The target is methylamine utilization protein from Rhodospirillales.

Target sequence: MRKAIALLTMGLITVGSTVWACSIVVEQRNRSFLQKEISIKIGDKVIFVNSDDYGHNVYSETDGSSFDIGLQEPGERLSVVFDTPGTVEVKCRIHPRMQLTVEVVE

Starting minibinder sequence: EIEDFDYSIEVLQSPNKGGKWPILRATFDDGGTIAIVTFVFKQDGDKLKLVDEDYENATEEQVKEAFEIFKSDKIKEFLKNQ

This is the structural model for those sequences.
Amino acid sequence: MRKAIALLTMGLITVGSTVWACSIVVEQRNRSFLQKEISIKIGDKVIFVNSDDYGHNVYSETDGSSFDIGLQEPGERLSVVFDTPGTVEVKCRIHPRMQLTVEVVE
Amino acid sequence: EIEDFDYSIEVLQSPNKGGKWPILRATFDDGGTIAIVTFVFKQDGDKLKLVDEDYENATEEQVKEAFEIFKSDKIKEFLKNQ
């Protein structure tokens, strides 16, 4: 089993510096998220990529972390920033079997 | 015929392009076995075009039942109230 590891882009934190966040890519293909579970830090961005030739969606109804990006057309790349620590269950409203667990750590 | 099911209609909108994409989902609870039939439409004015379908544990009879909801204009009635 392979866990996706959020990569930190290490910028120097200097005077007036911006806090750097990592980006991780989650591909959606064959009515599935290719990862089943990922671990990221607060403020990290997940880039969802629809690699199918039909629509997808990315949403969550996890308490405190709800969101819905709407229709994700073929080839679209849409991003979600996760700002609340905890376990977030991510799904697709179009394809009920699609599920991804996002662990957001401090 | 099939006693224990319900359905929902949801509408997705494209965040970048607009337009409406109704989703009909029929859920059947047959003695603890959950079956789901999902139909995805693209709305173009007054027209609905079926553009995707997804099945989980669904029998042919359950798919037929979900189609009867589609044919009964329930989706169009729901959209008038949105």
């Amino acid at each position: 089993m392979r866990k996706a590891i959020a990569l930190l882009t290490m910028g120097l934190i200097t005077v007036g510096s911006t806090v750097w966040a990592c980006s991780i890519v989650v591909e959606q293909r064959n009515r599935s998220f290719l990862q089943k579970e990922i671990s990221i830090k607060i403020g990290d961005k997940v880039i969802f990529v629809n690699s199918d030739d039909y629509g997808h969606n990315v949403y969550s109804e996890t308490d405190g972390s709800s969101f819905d990006i709407g229709l994700q057309e073929p080839g679209e790349r849409l991003s979600v920033v996760f700002d609340t620590p905890g376990t977030v269950e991510v799904k697709c409203r179009i394809h009920p079997r699609m599920q991804l667990t996002v662990e957001v750590v401090e | 015929e099939i006693e224990d099911f319900d359905y929902s209609i949801e509408v997705l909108q494209s965040p970048n392009k607009g337009g409406k994409w109704p989703i009909l989902r029929a859920t059947f609870d047959d003695g603890g076995t959950i079956a789901i039939v999902t139909f995805v439409f693209k709305q173009d004015g007054d027209k609905l075009k079926l553009v995707d379908e997804d099945y989980e544990n669904a029998t042919e009879e359950q798919v037929k039942e979900a189609f009867e909801i589609f044919k009964s204009d329930k989706i169009k009635e729901f959209l008038k109230n949105q």

Every structure and outcome here is a computer prediction, with nothing measured in the lab.

## Step 1: Strands 2 and 4

What does I23Y+R25A+D52R+D54E do to the starting design?

Result: It is predicted to impair binding severely, leaving no reliable pose. Originally, binder Ile23 packs against target Ile94, Arg25 hydrogen-bonds to the backbone of target Arg93, and Asp52 and Asp54 form salt bridges with target Arg31. An arginine at 52 could repel that partner, though the four replacements cannot be judged separately.

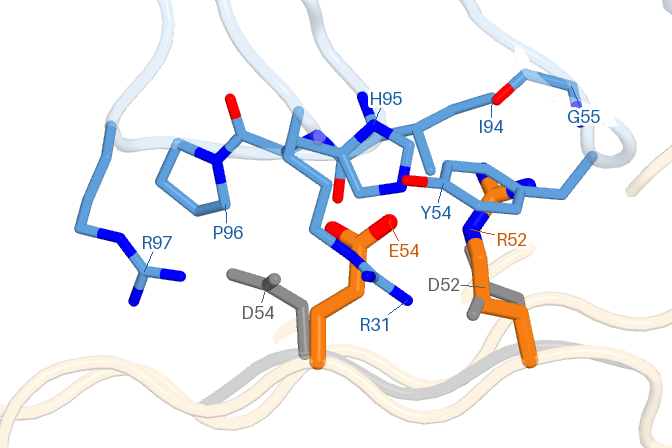
D52R and D54E laid onto the earlier pose near target Arg31, His95 and Arg97, with old side chains gray, new ones orange and target residues blue. Dashes in these pictures mark polar contacts in a single prediction; the description keeps to bonds found in a majority of the models.

## Step 2: Arginine and glutamate

How does the starting design fare with R25F+E53N?

Result: The predicted effect is strongly negative, again without a dependable pose. Binder Glu53 only grazes target Arg31, so the likelier cause is position 25, where phenylalanine cannot supply arginine's hydrogen bond to the target backbone.

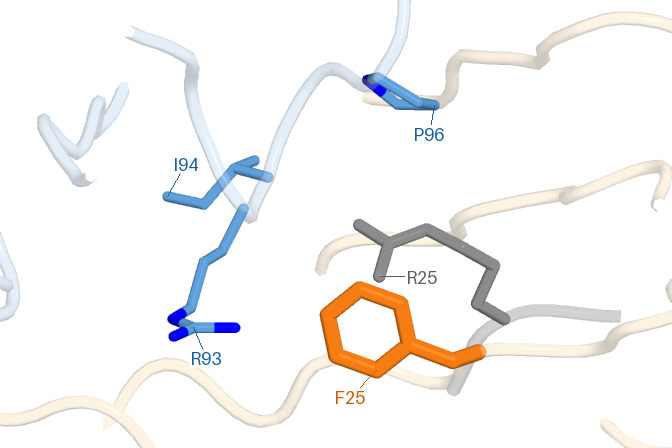
R25F with target Arg93, Ile94 and Pro96.

## Step 3: A shorter side chain

Does the single replacement L12V matter?

Result: The variant is expected to be a weaker binder. Binder Leu12, on strand 1, packs against target Asn57, Leu71 and Ile94, whereas valine packs against Arg93 instead. Hydrogen bonds from binder Ser14 and Asn16 to target Glu73 and Glu76 also disappear. Leucine's reach into this largely hydrophobic patch probably helps seat the strand.

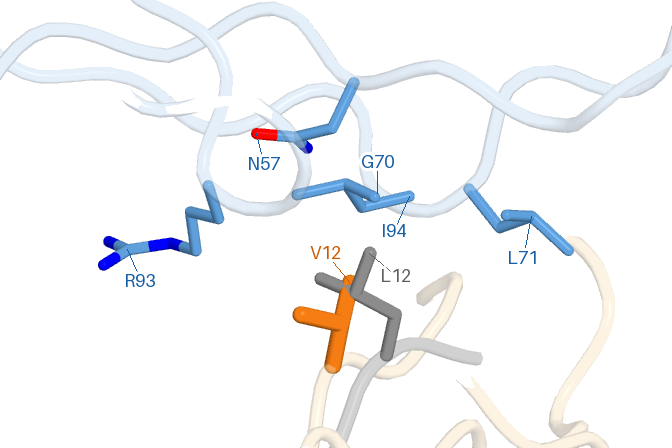
L12V among target Asn57, Leu71, Arg93 and Ile94.

## Step 4: Aromatics and aspartates

What follows from L12Y+S14D+W21F+D52A?

Result: This set is computed to be unfavorable, so the starting design remains the running best. Binder Tyr12 leaves leucine's patch and hydrogen-bonds to target Asp68. Asp14 bonds to the backbone of target Leu71 in place of Glu73, while Phe21 still packs on Leu71. Ala52 gives up the links to target Arg31 and His95, and binder Gln13 loses its backbone pairing with Leu71. The new contacts apparently do not repay these losses.

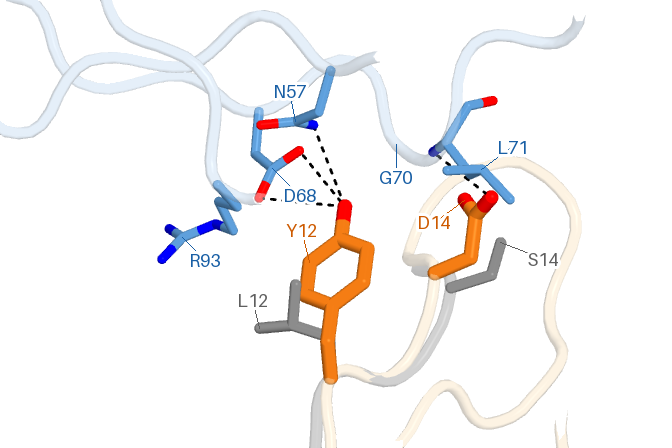
L12Y and S14D near target Asp68, Gly70 and Leu71, with the old binder laid onto the new pose.

## Step 5: Strands 1 and 2

What happens with Q13E+S14N+W21Y+P22Y?

Result: The combination is predicted to improve binding and becomes the running best. Binder Ser14 bonded only to target Glu73; Asn14 bonds to both Glu73 and Glu76 and packs on Leu71. Binder Lys17 gains a salt bridge to Glu76 as Asn16 loses its bond there. Glu13 and Tyr21 preserve their predecessors' contacts with target Leu71, and Tyr22 makes no lasting contact. Asparagine's amide suits the two acids, but its share of the gain is not isolated.

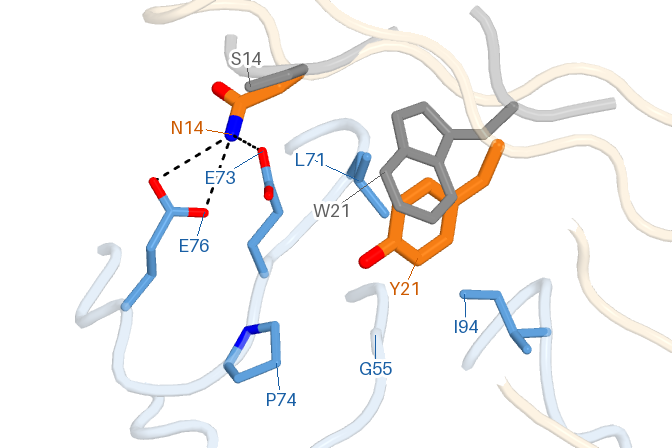
S14N and W21Y beside target Leu71, Glu73 and Glu76.

## Step 6: The loop and strand 3

How does the running best respond to N16L+V40T?

Result: The pair is predicted to be advantageous and is carried forward. In the binder's loop, Asn16 only brushed target Leu78, whereas Leu16 packs against both Glu76 and Leu78. Binder Pro15 also meets Leu78, and Lys17 and Tyr21 engage target Glu73. Thr40, like valine, hardly touches target Ile94, so better hydrophobic packing at the loop is the more plausible explanation.

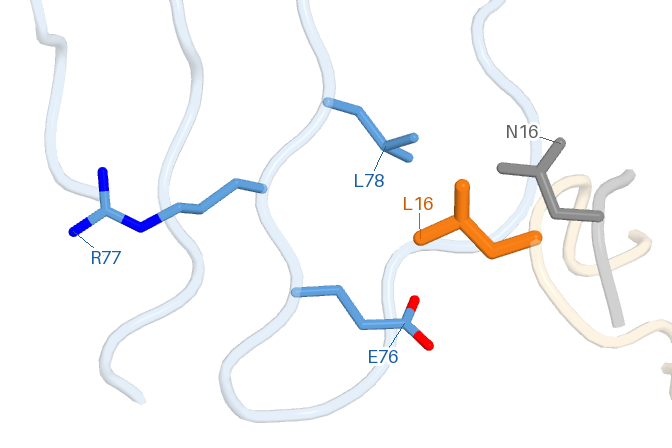
N16L next to target Glu76, Arg77 and Leu78.

## Step 7: Loop and sheet together

What comes of L16R+I23Y+R25M+T38Y?

Result: It is predicted to be highly damaging, and no credible pose emerges. Binder Leu16 had packed on target Leu78, while Ile23, Arg25 and, loosely, Thr38 faced the target's Arg93 to Pro96 stretch. Two tyrosines might crowd that surface, and methionine cannot replace Arg25's hydrogen bonds. All three variants lacking Arg25 lose their pose, although each carries other changes.

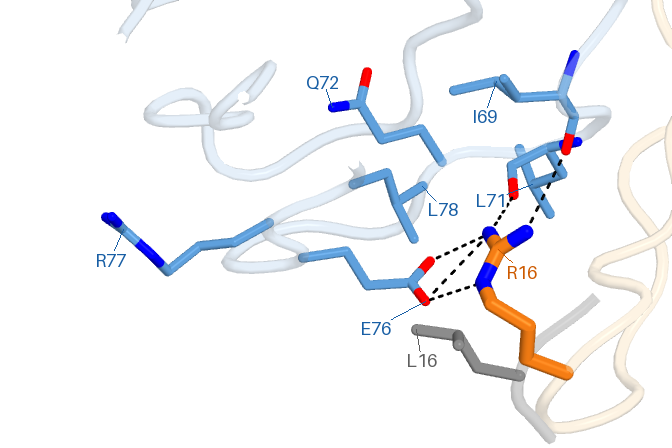
L16R with target Glu76, Arg77 and Leu78.

## Step 8: Serine and valine

What does L16S+T38V change?

Result: Predicted binding is essentially level, and the running best stands. Binder Ser16 gives up leucine's packing and only skims target Glu76, while Val38 packs on target Ile94 and Pro96, which threonine merely brushed. Binder Ile23 loses its own contact with Ile94. Gains and losses may cancel, or neither position may matter much.

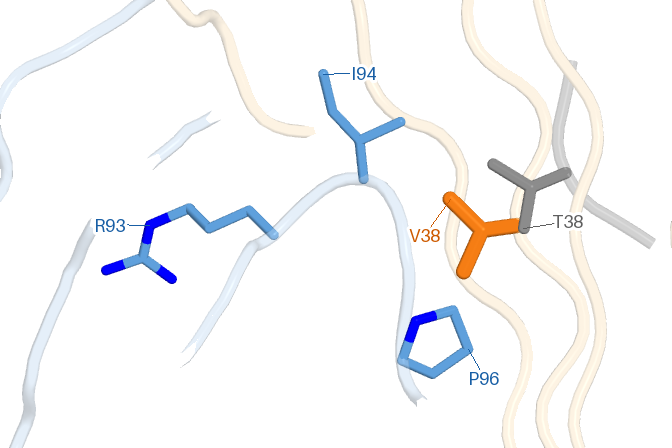
T38V near target Arg93, Ile94 and Pro96.

## Step 9: Two acidic residues

What is the effect of E13L+D52G?

Result: A much weaker binder is expected, with a shifted pose. Lacking a side chain, binder Gly52 loses aspartate's salt bridge to target Arg31 and hydrogen bond to His95. Leu13 no longer pairs with the backbone of target Leu71, and binder Leu12 leaves target Asn57, Leu71 and Ile94. Either replacement could start the slide.

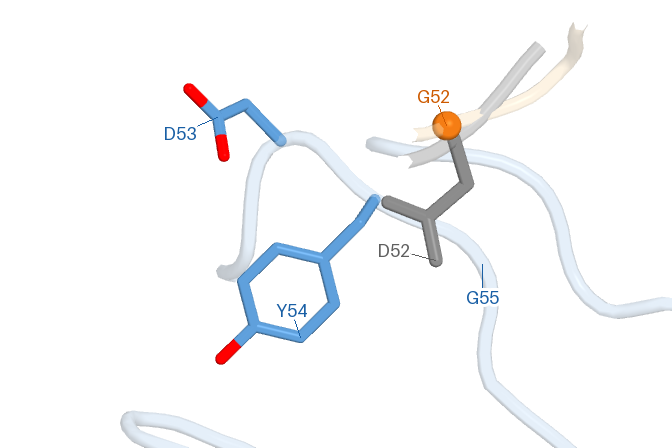
D52G near target Asp53, Tyr54 and Gly55, with the old binder laid onto the new pose.

## Step 10: Serine on strand 4

What does E53S do on its own?

Result: It is predicted to be tolerated, with no real change, and is not kept. Binder residue 53 hydrogen-bonds to target Arg31 through its backbone, which serine does just as glutamate did.

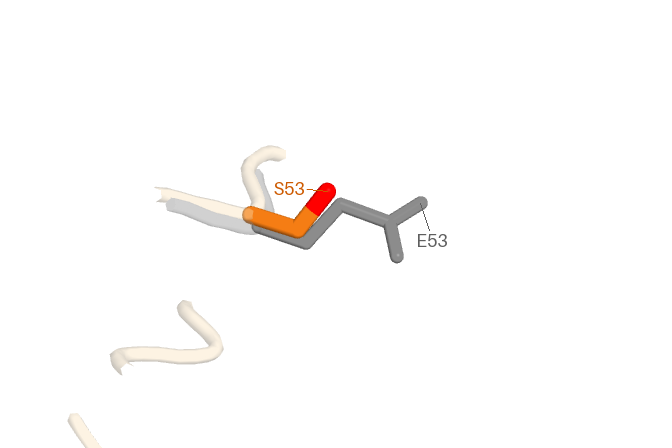
E53S, with no target residue near enough to draw.

## Step 11: Leucine on strand 4

And what about E53L?

Result: The predicted effect is neutral, leaving the running best unchanged. The same backbone bond to target Arg31 persists. Since acidic, small polar and hydrophobic side chains all serve here, suspicion in step 2 falls further on R25F.

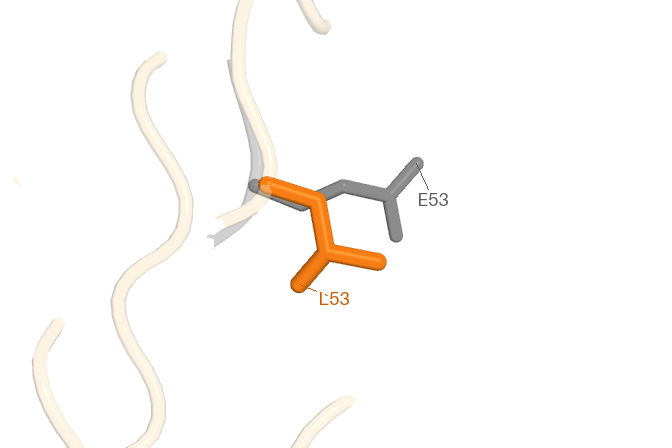
E53L, with no target residue close enough to show.

## Step 12: Valine and lysine

Where does I23V+E56K lead?

Result: It is computed to be favorable and becomes the running best. Binder Val23 keeps isoleucine's contact with target Ile94. Lys56 trades glutamate's salt bridge with target Arg97 for packing on Pro96 and Arg97, and binder Thr38 now bonds to the backbone of Ile94 and packs on Pro96. A closer fit along this stretch may outweigh the lost charge pair, though neither replacement is tested alone.

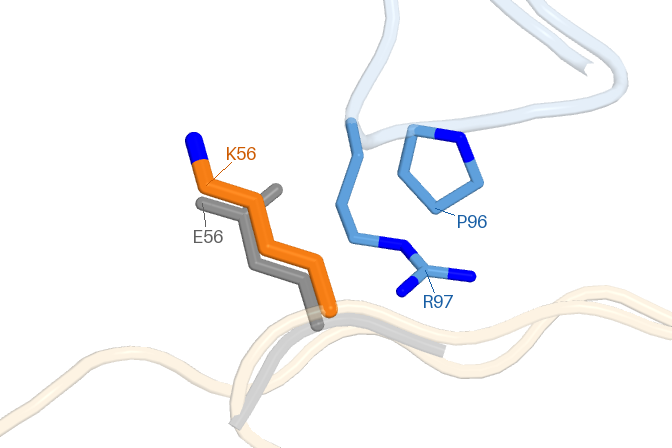
E56K beside target Pro96 and Arg97, with the old binder laid onto the new pose.

## Step 13: Two nonpolar side chains

How does D52L+K56M fare?

Result: The pair is predicted to impair binding greatly, and no trustworthy pose remains. Methionine might mimic binder Lys56's packing on target Pro96 and Arg97. Leucine resembles Asp52 in shape but cannot form its polar bonds to target Arg31 and His95, making it the likelier cause.

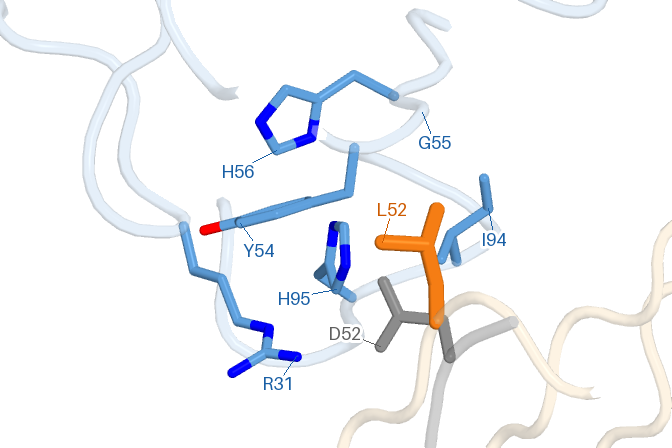
D52L laid onto the earlier pose, near target Arg31, Ile94 and His95.

## Step 14: The ring at position 21

What does Y21W do?

Result: A stronger binder is expected, and this becomes the running best. Binder Tyr21 packed only on target Leu71; tryptophan's larger ring covers Gly55, Leu71 and Glu73, which probably explains the gain. Binder Lys17 also moves its salt bridge from target Glu76 to Glu73. This restores the starting residue, suggesting that step 5 owed its gain to the other replacements.

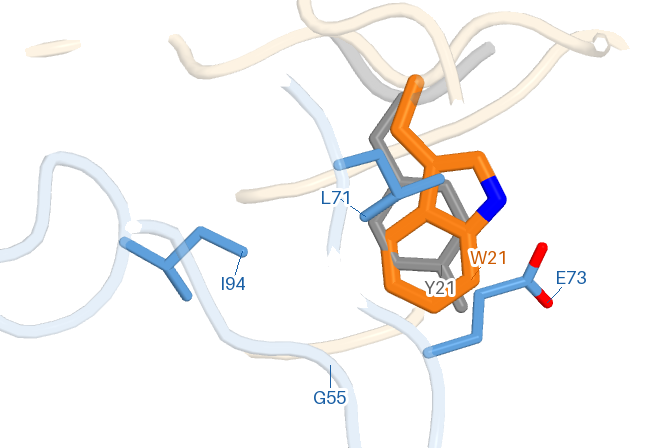
Y21W against target Gly55, Leu71 and Glu73.

## Step 15: Charges on strand 1

What follows from E10R+E13H?

Result: The pair is predicted to be tolerated, with little net change, and is not adopted. Binder His13 keeps the backbone pairing with target Leu71. Arg10 still packs on target Arg93, but a salt bridge gives way to neighboring like charges, and binder Val23 loses contact with target Ile94. The contacts do not explain why this costs so little.

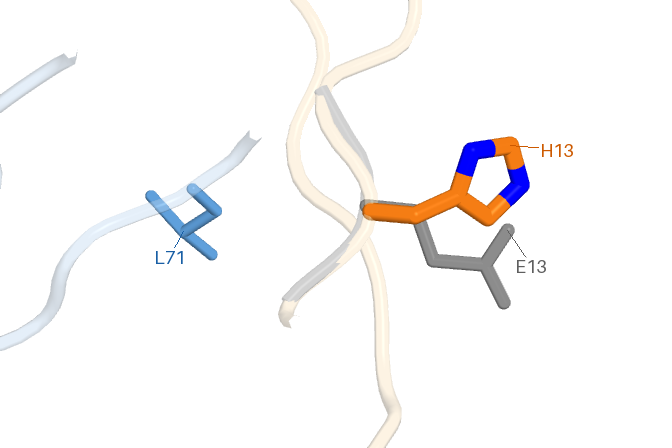
E13H beside target Leu71.

## Step 16: Both sides of the sheet

What happens with E10L+P15E+D52Y+Y55T?

Result: The set is computed to be very unfavorable, and the pose shifts. Binder Leu10 cannot form a salt bridge with target Arg93, and Glu15 loses proline's contact with target Leu78. Tyr52 abandons target Arg31 and His95 for Tyr54, Glu73 and Pro74, while Thr55's backbone bonds to target Arg31 instead of Arg97. Binder Glu13 also unpairs from target Leu71. Tyrosine may fit poorly in aspartate's place, but it is one change among four.

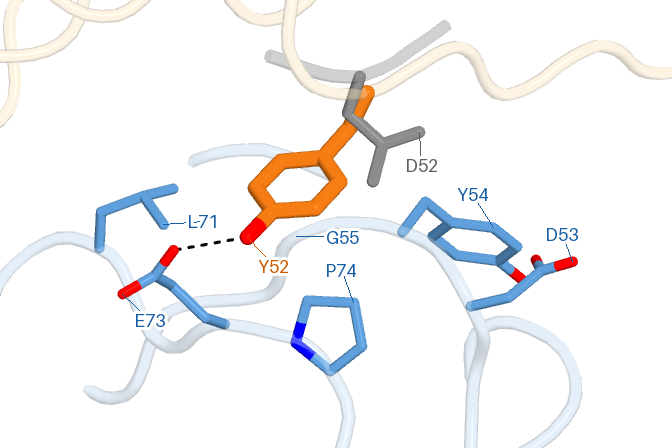
D52Y near target Tyr54, Glu73 and Pro74, with the old binder laid onto the new pose.

## Step 17: Side-chain length and shape

What does L12F+P15T+D52E+D54E bring?

Result: The predicted effect is strongly negative, with the binder in a different pose. Binder Phe12 leaves leucine's patch for target Arg93, and Thr15 moves from target Leu78 to Phe67 and Asp68. Glu54 keeps a salt bridge to target Arg31 but loses Arg97, while Glu52 lands near the like-charged target Glu73. Keeping the charge may not suffice when reach changes, though the strand 1 replacements could also be responsible.

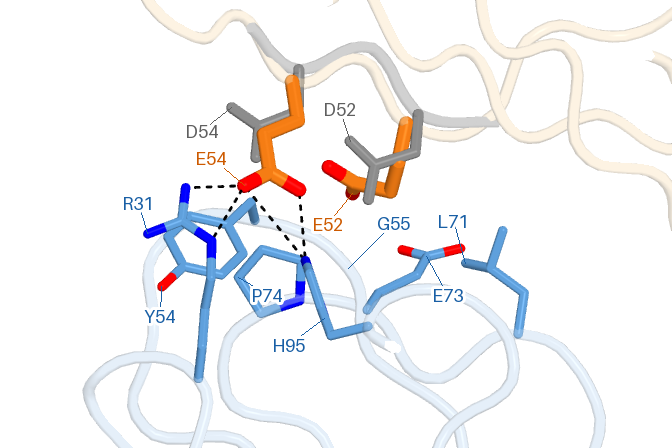
D52E and D54E near target Arg31, Glu73 and His95, with the old binder laid onto the new pose.

## What this target wants

The best design overall comes from step 14. It carries Q13E+S14N+N16L+P22Y+I23V+V40T+E56K, has a confidently modelled interface and is predicted to bind far better than the starting design.

Final sequence: EIEDFDYSIEVLENPLKGGKWYVLRATFDDGGTIAIVTFTFKQDGDKLKLVDEDYKNATEEQVKEAFEIFKSDKIKEFLKNQ

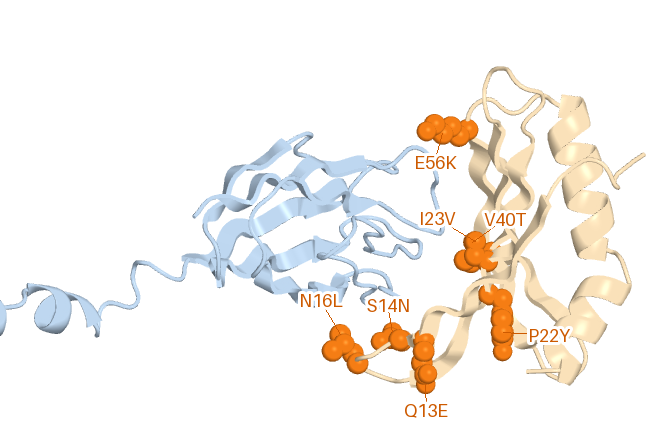
The final complex, with the target pale blue, the binder pale orange and side chains that differ from the start as orange spheres.

The predictions favor leucine at binder position 12 and tryptophan at 21, both packed against target Leu71; single replacements support each choice. They also favor aspartates at binder positions 52 and 54, facing target Arg31, His95 and Arg97, and arginine at 25, although that evidence comes only from combined changes and Arg25 is not among the final design's main contacts.

Around this core, the favored designs have a hydrogen-bonding Asn14 and a positive Lys17 toward the acidic target Glu73 and Glu76, Leu16 against target Leu78, and compact side chains at 23 and 38 against target Ile94. Binder positions 13 and 53 work through their backbones and allow some variety, while salt bridges from 10 and 56 appear dispensable.

The predictions argue against shortening Leu12 or making it aromatic, placing tyrosine at 23 or 38, and giving up Arg25. They also argue against altering Asp52, since every variant that changes it is expected to be a weaker binder.